The target is the biotin carboxyl carrier protein subunit of bacterial acetyl-CoA carboxylase.

Target sequence: MADIEVETEVTGNVWKVLCQVGDRVETEQELVILESMKMEIPVEAPQAGTVKALNVSEGDAVDEGQIILVLED

Starting binder sequence: PPRRRGRRERRRERRREKLARRIFELMVRHGLIAGVRSPAEFEAALEAKAPEFSEQDLEEFRAAIRRFGDELLALAAEYRASQ

Predicted structure:
């Protein structure tokens, strides 16, 4: 059992949160949608796991490299 | 096994490459990248377009240039070769 930190690769704002703590998610499942550079950019699960922590809410500003949620596999 | 780590790294590279290409296409649409050959020219092109963007948009582009600069310059070179 290991924690997987999911980070953003861009600076922007959280437009949608598509999961909650306790959800089982699959590899490449979209977890959060960001708005950045006038694009909608999904942040995808890097591997399957259960959402252990969700560090952002809709509307929050995020910086490139910020850890926005944690999966537990 | 050691090969498992390499497979995850290749998936990460592919996701990164896909995102970089989307960013590149957006930058071309805004006239930000077609003649750019270096990081300094990239920043200059963005500053020349600064009045067209909000401060937030500018910071988002600057962050993308910092994170994806090498990929974006390589894509720009490919783009010029295809013209």
């Amino acid at each position: 059992m290991a924690d997987i930190e999911v980070e953003t690769e861009v600076t922007g704002n959280v437009w949608k949160v598509l999961c909650q703590v306790g959800d089982r998610v699959e590899t490449e499942q979209e977890l959060v949608i960001l708005e950045s550079m006038k694009m909608e950019i999904p942040v995808e699960a890097p591997q399957a796991g259960t959402v252990k922590a969700l560090n952002v809410s809709e509307g929050d500003a995020v910086d490139e490299g910020q850890i926005i949620l944690v999966l537990e596999d | 096994p050691p090969r498992r780590r390499g497979r995850r790294e290749r998936r990460r590279e592919r996701r990164r490459e896909k995102l970089a290409r989307r960013i590149f296409e957006l930058m071309v649409r805004h006239g930000l990248i077609a003649g750019v050959r270096s990081p300094a020219e990239f920043e200059a092109a963005l500053e020349a377009k600064a009045p067209e963007f909000s401060e937030q948009d500018l910071e988002e582009f600057r962050a993308a240039i910092r994170r994806f600069g090498d990929e974006l310059l390589a894509l720009a070179a490919e783009y010029r070769a295809s013209q």

All structures and outcomes here come from computational predictions of the interface, not from measurements.

## Step 1: Arg8 and Arg67

The binder substitutions Arg8→Gln and Arg67→Tyr leave predicted binding about the same. In helix 1, Gln8 keeps the hydrogen bond to target Gln47. In helix 3, Tyr67 still lies against target Glu9 and Glu64, but replaces arginine's salt bridges to target Glu7 and Glu64 with a hydrogen bond to Glu7. Binder Arg66 now pairs with target Glu64, which may compensate. The starting sequence remains the working design.

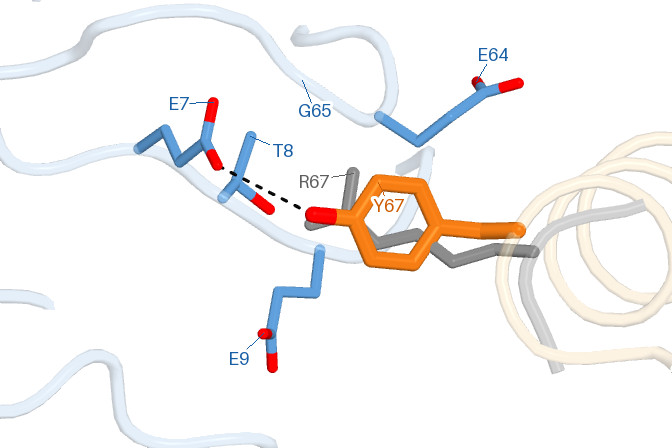
Arg67→Tyr near target Glu7, Glu9 and Glu64, with the old side chain in gray, the new one in orange and target residues in blue. Here and below, any dashes link polar atoms that lie close in one sampled model; some don't hold up in repeat predictions, and the text doesn't count them.

## Step 2: Glu60 and Phe68

Together, Glu60→Arg and Phe68→His in helix 3 are predicted to diminish binding. Arg60 gains a salt bridge to target Glu35 and hydrogen bonds to target Thr11 and Asn13, but gives up glutamate's hydrogen bond to the backbone of target Met37. His68 only grazes target Glu9, where phenylalanine rested, and binder Ala64 loses contact with Met37. The new polar contacts may be worth less than those displaced. Neither substitution is kept.

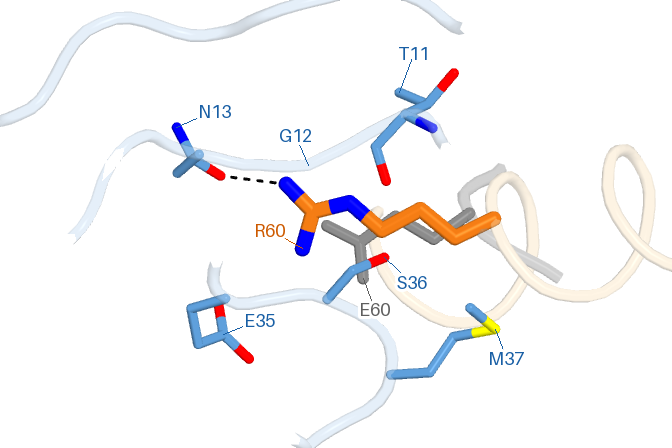
Glu60→Arg among target Thr11, Asn13, Glu35 and Met37.

## Step 3: Leu26

Leu26→Asn in helix 1 is predicted to boost binding greatly. Leucine sits against target Met37 and Met39. Asparagine keeps the Met39 contact and forms a hydrogen bond to the backbone of Met37, while binder His30 settles against target Lys38. The likely benefit is that an amide of about leucine's size can satisfy an exposed backbone group in this target loop, as a hydrocarbon cannot. Asn26 enters the working design.

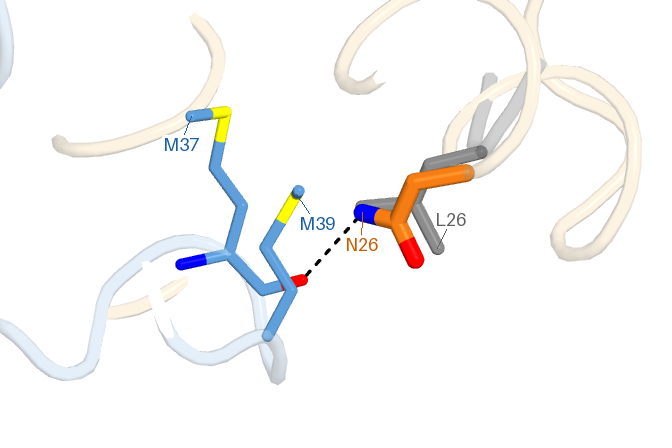
Leu26→Asn beside target Met37 and Met39.

## Step 4: Ile23 and Arg67

Predicted binding diminishes sharply with Ile23→Lys and Arg67→Leu. In helix 1, Lys23 contacts target Met39 instead of Met37. Leu67 loses arginine's salt bridge to target Glu64 and its contact with target Glu9. Placing a charge among methionines and a nonpolar group beside glutamates could each be costly, though their effects cannot be separated here. The working design is unchanged.

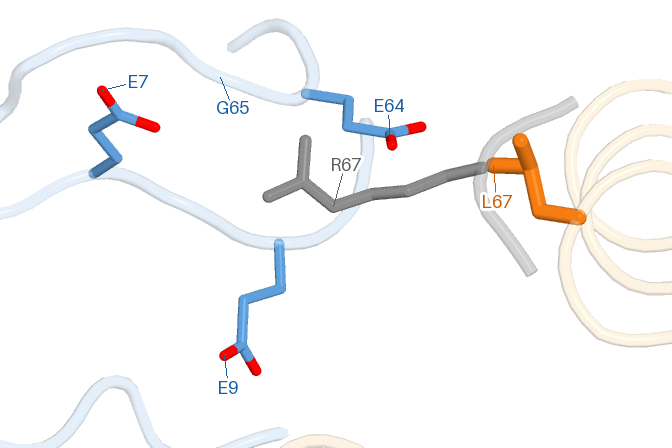
Arg67→Leu near target Glu7, Glu9 and Glu64.

## Step 5: Phe53 and Ala64

Combining Phe53→Met with Ala64→Ile is predicted to diminish binding substantially. Phe53, in the loop before helix 3, leans on target Lys38, whereas Met53 finds no lasting contact. In helix 3, Ile64 keeps alanine's contact with target Met37 and also reaches target Val10. Lost cover for Lys38 or crowding by the branched isoleucine could be responsible. Both substitutions are dropped.

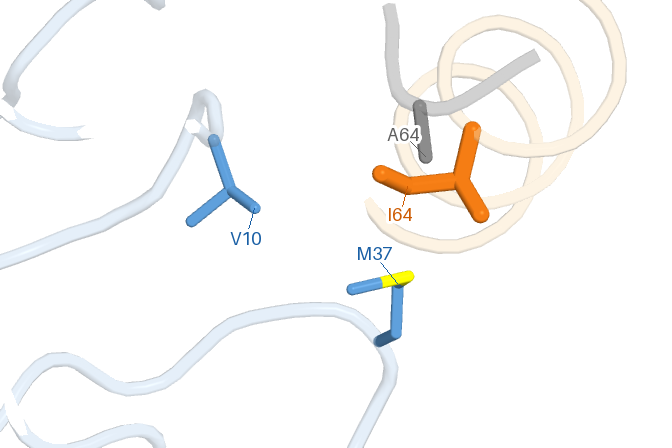
Ala64→Ile with target Val10 and Met37.

## Step 6: Arg15 and Leu19

Arg15→Trp and Leu19→His, both in helix 1, greatly diminish predicted binding. Trp15 exchanges arginine's contact with target Pro46 for contacts with target Glu9, Val43 and Glu44. His19 stays against Glu9 but loses leucine's contact with target Ile41. The pair removes a positive charge near an acidic patch as well as a hydrophobic contact, and the broad tryptophan ring apparently does not make up for this. Neither is carried forward.

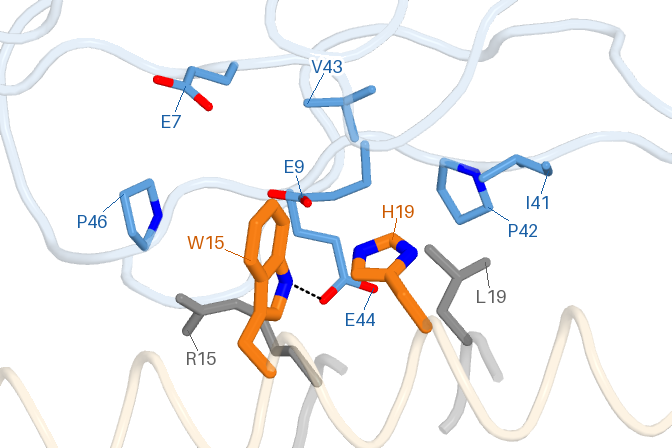
Arg15→Trp and Leu19→His facing target Glu9, Ile41, Val43, Glu44 and Pro46.

## Step 7: Arg16 and Phe53

With Arg16→Lys and Phe53→Asp, binding is predicted to diminish markedly. Arg16 in helix 1 only brushes target Glu9, and Lys16 has no stable partner. Asp53 forms a salt bridge with target Lys38 in place of the aromatic contact. Along with step 5, this suggests that covering the lysine's hydrocarbon stem matters more at position 53 than matching its charge, although neither step changes that position alone. The working design stays as it is.

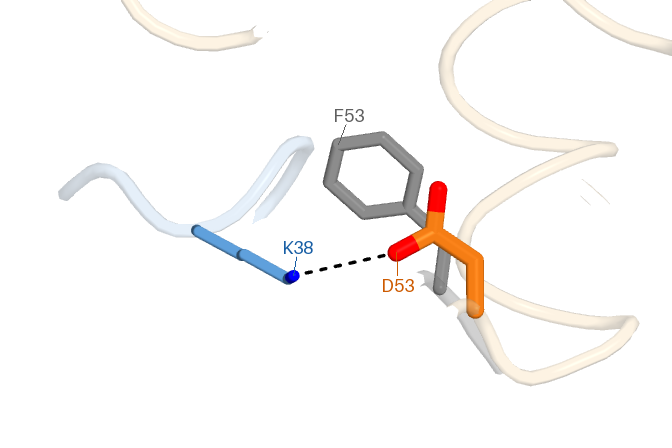
Phe53→Asp next to target Lys38.

## Step 8: Met27 and Phe61

The pair Met27→Leu and Phe61→Asp is predicted to diminish binding severely. Leu27 in helix 1 loses a marginal contact with target Met37. In helix 3, Phe61 rests against that same methionine, which Asp61 hardly reaches. Binder His30 and Phe53 also come away from target Lys38. A carboxylate probably disrupts the nonpolar surface that receives Met37, though position 27 may contribute. The pair is set aside.

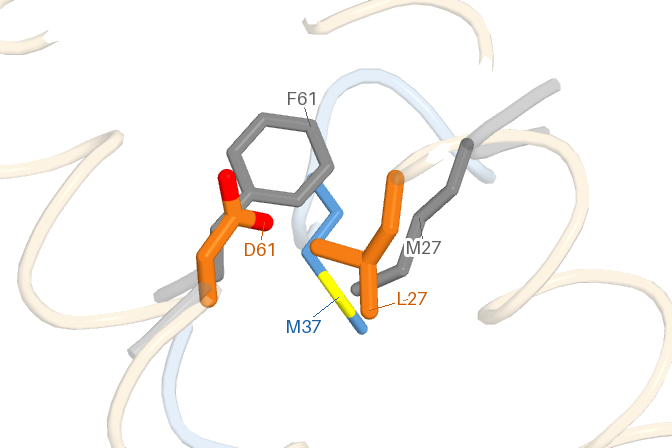
Phe61→Asp and Met27→Leu around target Met37.

## Step 9: Arg22 and Glu52

Arg22→Met and Glu52→Asn are predicted to boost binding. In helix 1, Met22 keeps the contact with target Met39 but loses arginine's hydrogen bond to the backbone of target Glu40. Position 52, in helix 2, has no persistent target contact before or after.

Meanwhile, binder Arg15 leaves target Pro46 to form salt bridges with target Glu9 and Glu44 and a hydrogen bond to the backbone of target Pro42. This rearrangement may explain the gain, which cannot be assigned to either substitution alone. Both join the working design.

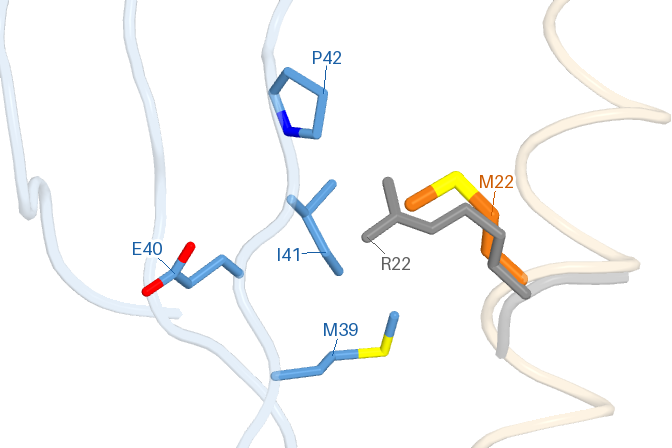
Arg22→Met alongside target Met39, Glu40, Ile41 and Pro42.

## Step 10: His30 and Asp57

Introducing His30→Tyr and Asp57→Tyr diminishes predicted binding. His30 in helix 1 lies against target Lys38, while Tyr30 only skims that residue and target Met37. Tyr57 in helix 3 contacts both, but cannot form aspartate's salt bridge with Lys38. The lost charge or the added bulk around this loop may account for the result. Neither tyrosine is retained.

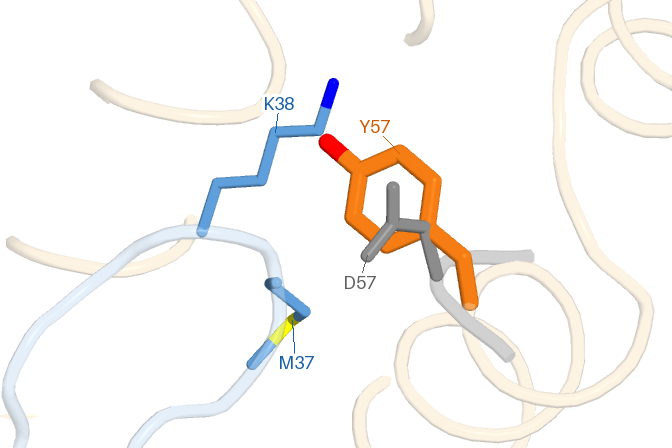
Asp57→Tyr beside target Met37 and Lys38.

## Step 11: Lys18 and Leu19

In helix 1, Lys18→Asp and Leu19→Lys are predicted to diminish binding. Asp18 loses the salt bridge to target Glu44. Lys19 keeps leucine's contact with target Ile41, leaves target Glu9 and forms a hydrogen bond to the backbone of target Pro42. Binder Arg15 loses its own bond to Pro42 and its salt bridges, so the cost plausibly lies in weaker pairing with the acidic patch. The working design keeps Lys18 and Leu19.

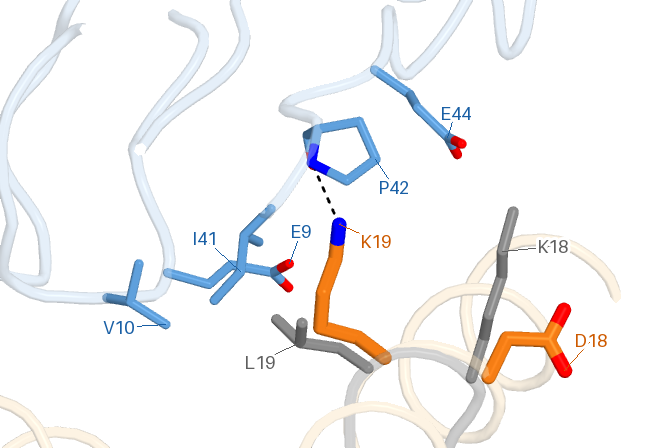
Leu19→Lys and Lys18→Asp near target Glu9, Ile41, Pro42 and Glu44.

## Step 12: Asn52 and Ile65

A boost in binding is predicted for Asn52→Glu with Ile65→Phe. The first restores the starting residue in helix 2, and the second enlarges a nonpolar side chain in helix 3. Neither position has a lasting target contact before or after, and the only change at the interface is that binder Glu60 stops touching target Gly12. The contacts do not explain the gain. Both substitutions pass into the working design.

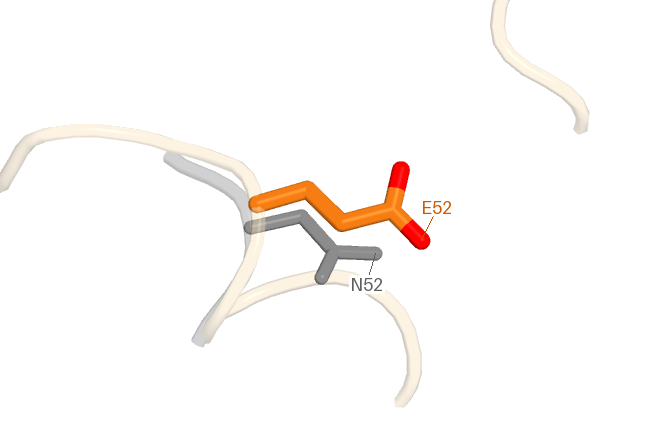
Asn52→Glu, with no target residue close enough to be drawn.

## Step 13: Lys18 and Leu19

Lys18→His together with Leu19→Asn is predicted to diminish binding strongly. His18 loses the salt bridge to target Glu44, and Asn19 replaces leucine's packing against target Glu9 with a hydrogen bond. Binder Arg15 also loses its links to target Glu9 and Pro42. As in step 11, a new hydrogen bond from position 19 seems a poor trade for the interactions of Arg15 and Lys18. Neither substitution is adopted.

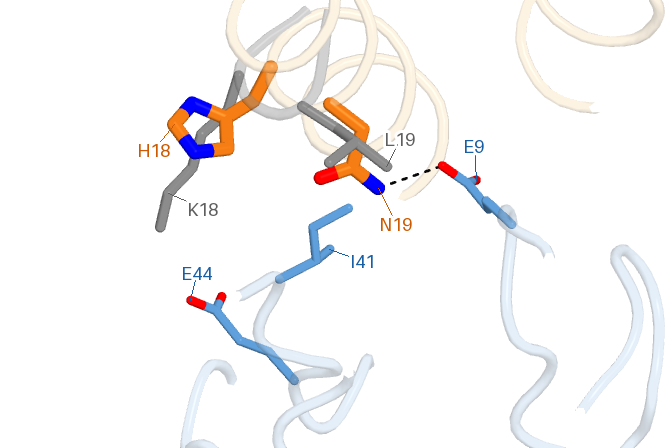
Leu19→Asn and Lys18→His with target Glu9, Ile41 and Glu44.

## Step 14: Asn26

Asn26→Gln makes little difference to predicted binding. The longer amide keeps the hydrogen bond to the target's Met37 backbone and the contact with its Met39, and adds a bond to its Lys38 backbone. Binder Met22 and His30 lose their contacts with Met39 and Lys38, respectively, perhaps offsetting the addition. Either amide appears to suit the site, and the working design keeps Asn26.

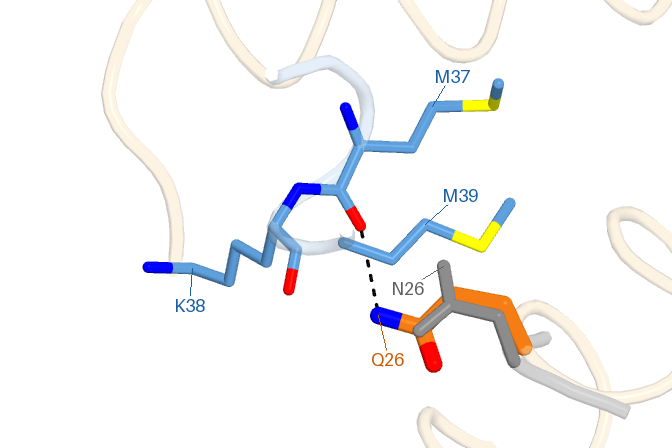
Asn26→Gln beside target Met37, Lys38 and Met39.

## Step 15: Phe53 and Ala64

Predicted binding holds roughly steady with Phe53→Leu and Ala64→Gly. Leu53 preserves the packing against target Lys38 that methionine and aspartate lose, while Gly64 retains only a trace of alanine's contact with target Met37. Binder Asp57 loses its salt bridge to Lys38, but binder Phe61 gains a contact with that lysine and binder Leu19 with target Ile41. These shifts may balance out. The working design does not change.

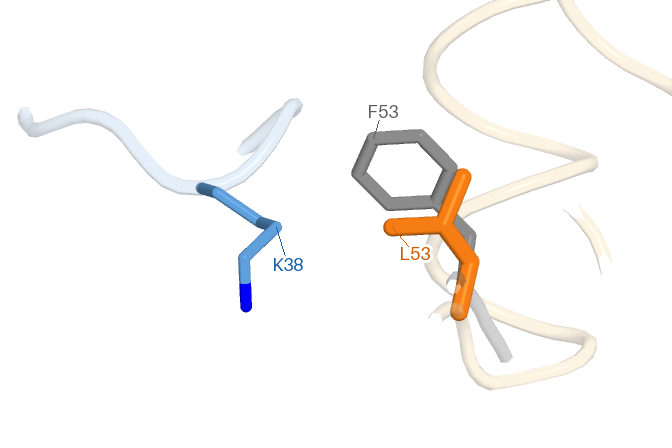
Phe53→Leu next to target Lys38.

## Step 16: His30

On its own, His30→Tyr is predicted to leave binding essentially unchanged. The tyrosine ring lies against target Lys38, as histidine's does. This points to Asp57→Tyr, or the two tyrosines in combination, as the likelier cause of the decline in step 10, although the working design now differs at positions 52 and 65. His30 stays.

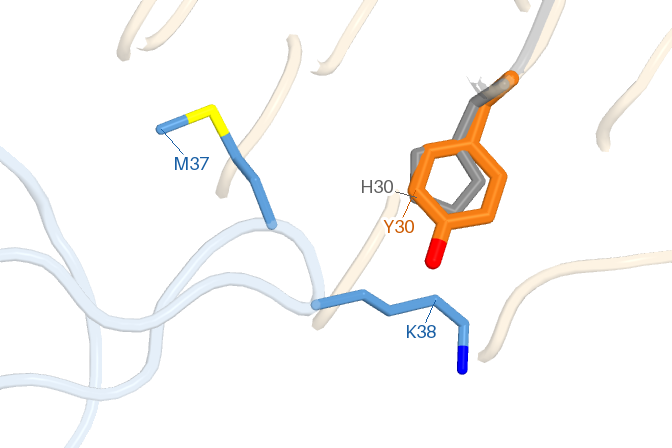
His30→Tyr near target Met37 and Lys38.

## The resulting design

The best design overall is the working design from step 12, which differs from the start by Arg22→Met, Leu26→Asn and Ile65→Phe. It is predicted to bind far better than the starting sequence, and its interface is modelled with confidence.

Final binder sequence: PPRRRGRRERRRERRREKLARMIFENMVRHGLIAGVRSPAEFEAALEAKAPEFSEQDLEEFRAAFRRFGDELLALAAEYRASQ

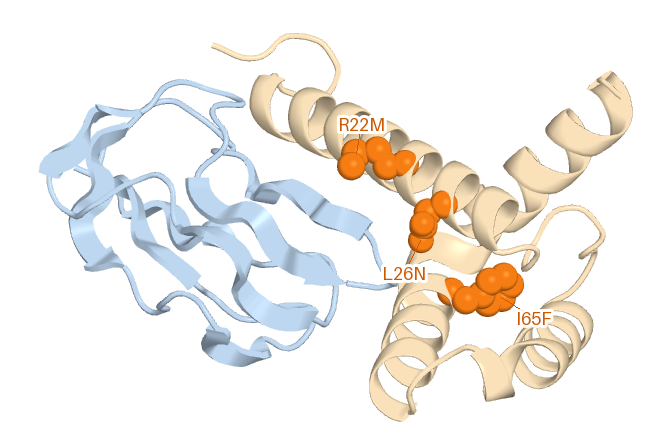
The whole final complex, with the target in pale blue, the binder in pale orange and the side chains that differ from the start as orange spheres.

## What this target wants from a binder

The predictions favor a binder that surrounds target Met37, Lys38 and Met39. The clearest preference, isolated by single substitutions, is for an amide at binder position 26, either Asn or Gln, that forms a hydrogen bond to the Met37 backbone. Binder Glu60 bonds to that backbone too. Nonpolar binder residues cover the methionines, with Ile23, Phe61 and a small residue at 64 around Met37, and Met22 against Met39. Around Lys38, the favored binders carry Phe or Leu at 53, His or Tyr at 30, and Asp at 57.

The predictions also favor positive charge facing the target's glutamates. Binder Arg15 pairs with target Glu9 and Glu44, and binder Lys18 with Glu44, with a nonpolar Leu19 alongside. Binder Arg67 pairs with target Glu64, though Tyr is tolerated in a variant where binder Arg66 takes over the salt bridge.

The predictions argue against charges at binder positions 23 and 61, Arg at 60, Met or Asp at 53, added bulk at 57 or 64, Leu at 67, polar residues at 19, and loss of positive charge at 15 or 18. Each of these cautions comes from paired substitutions, so individual blame is uncertain. Across the series, a new salt bridge or hydrogen bond often fails to boost predicted binding when existing contacts around Met37, Lys38 or the acidic patch are lost.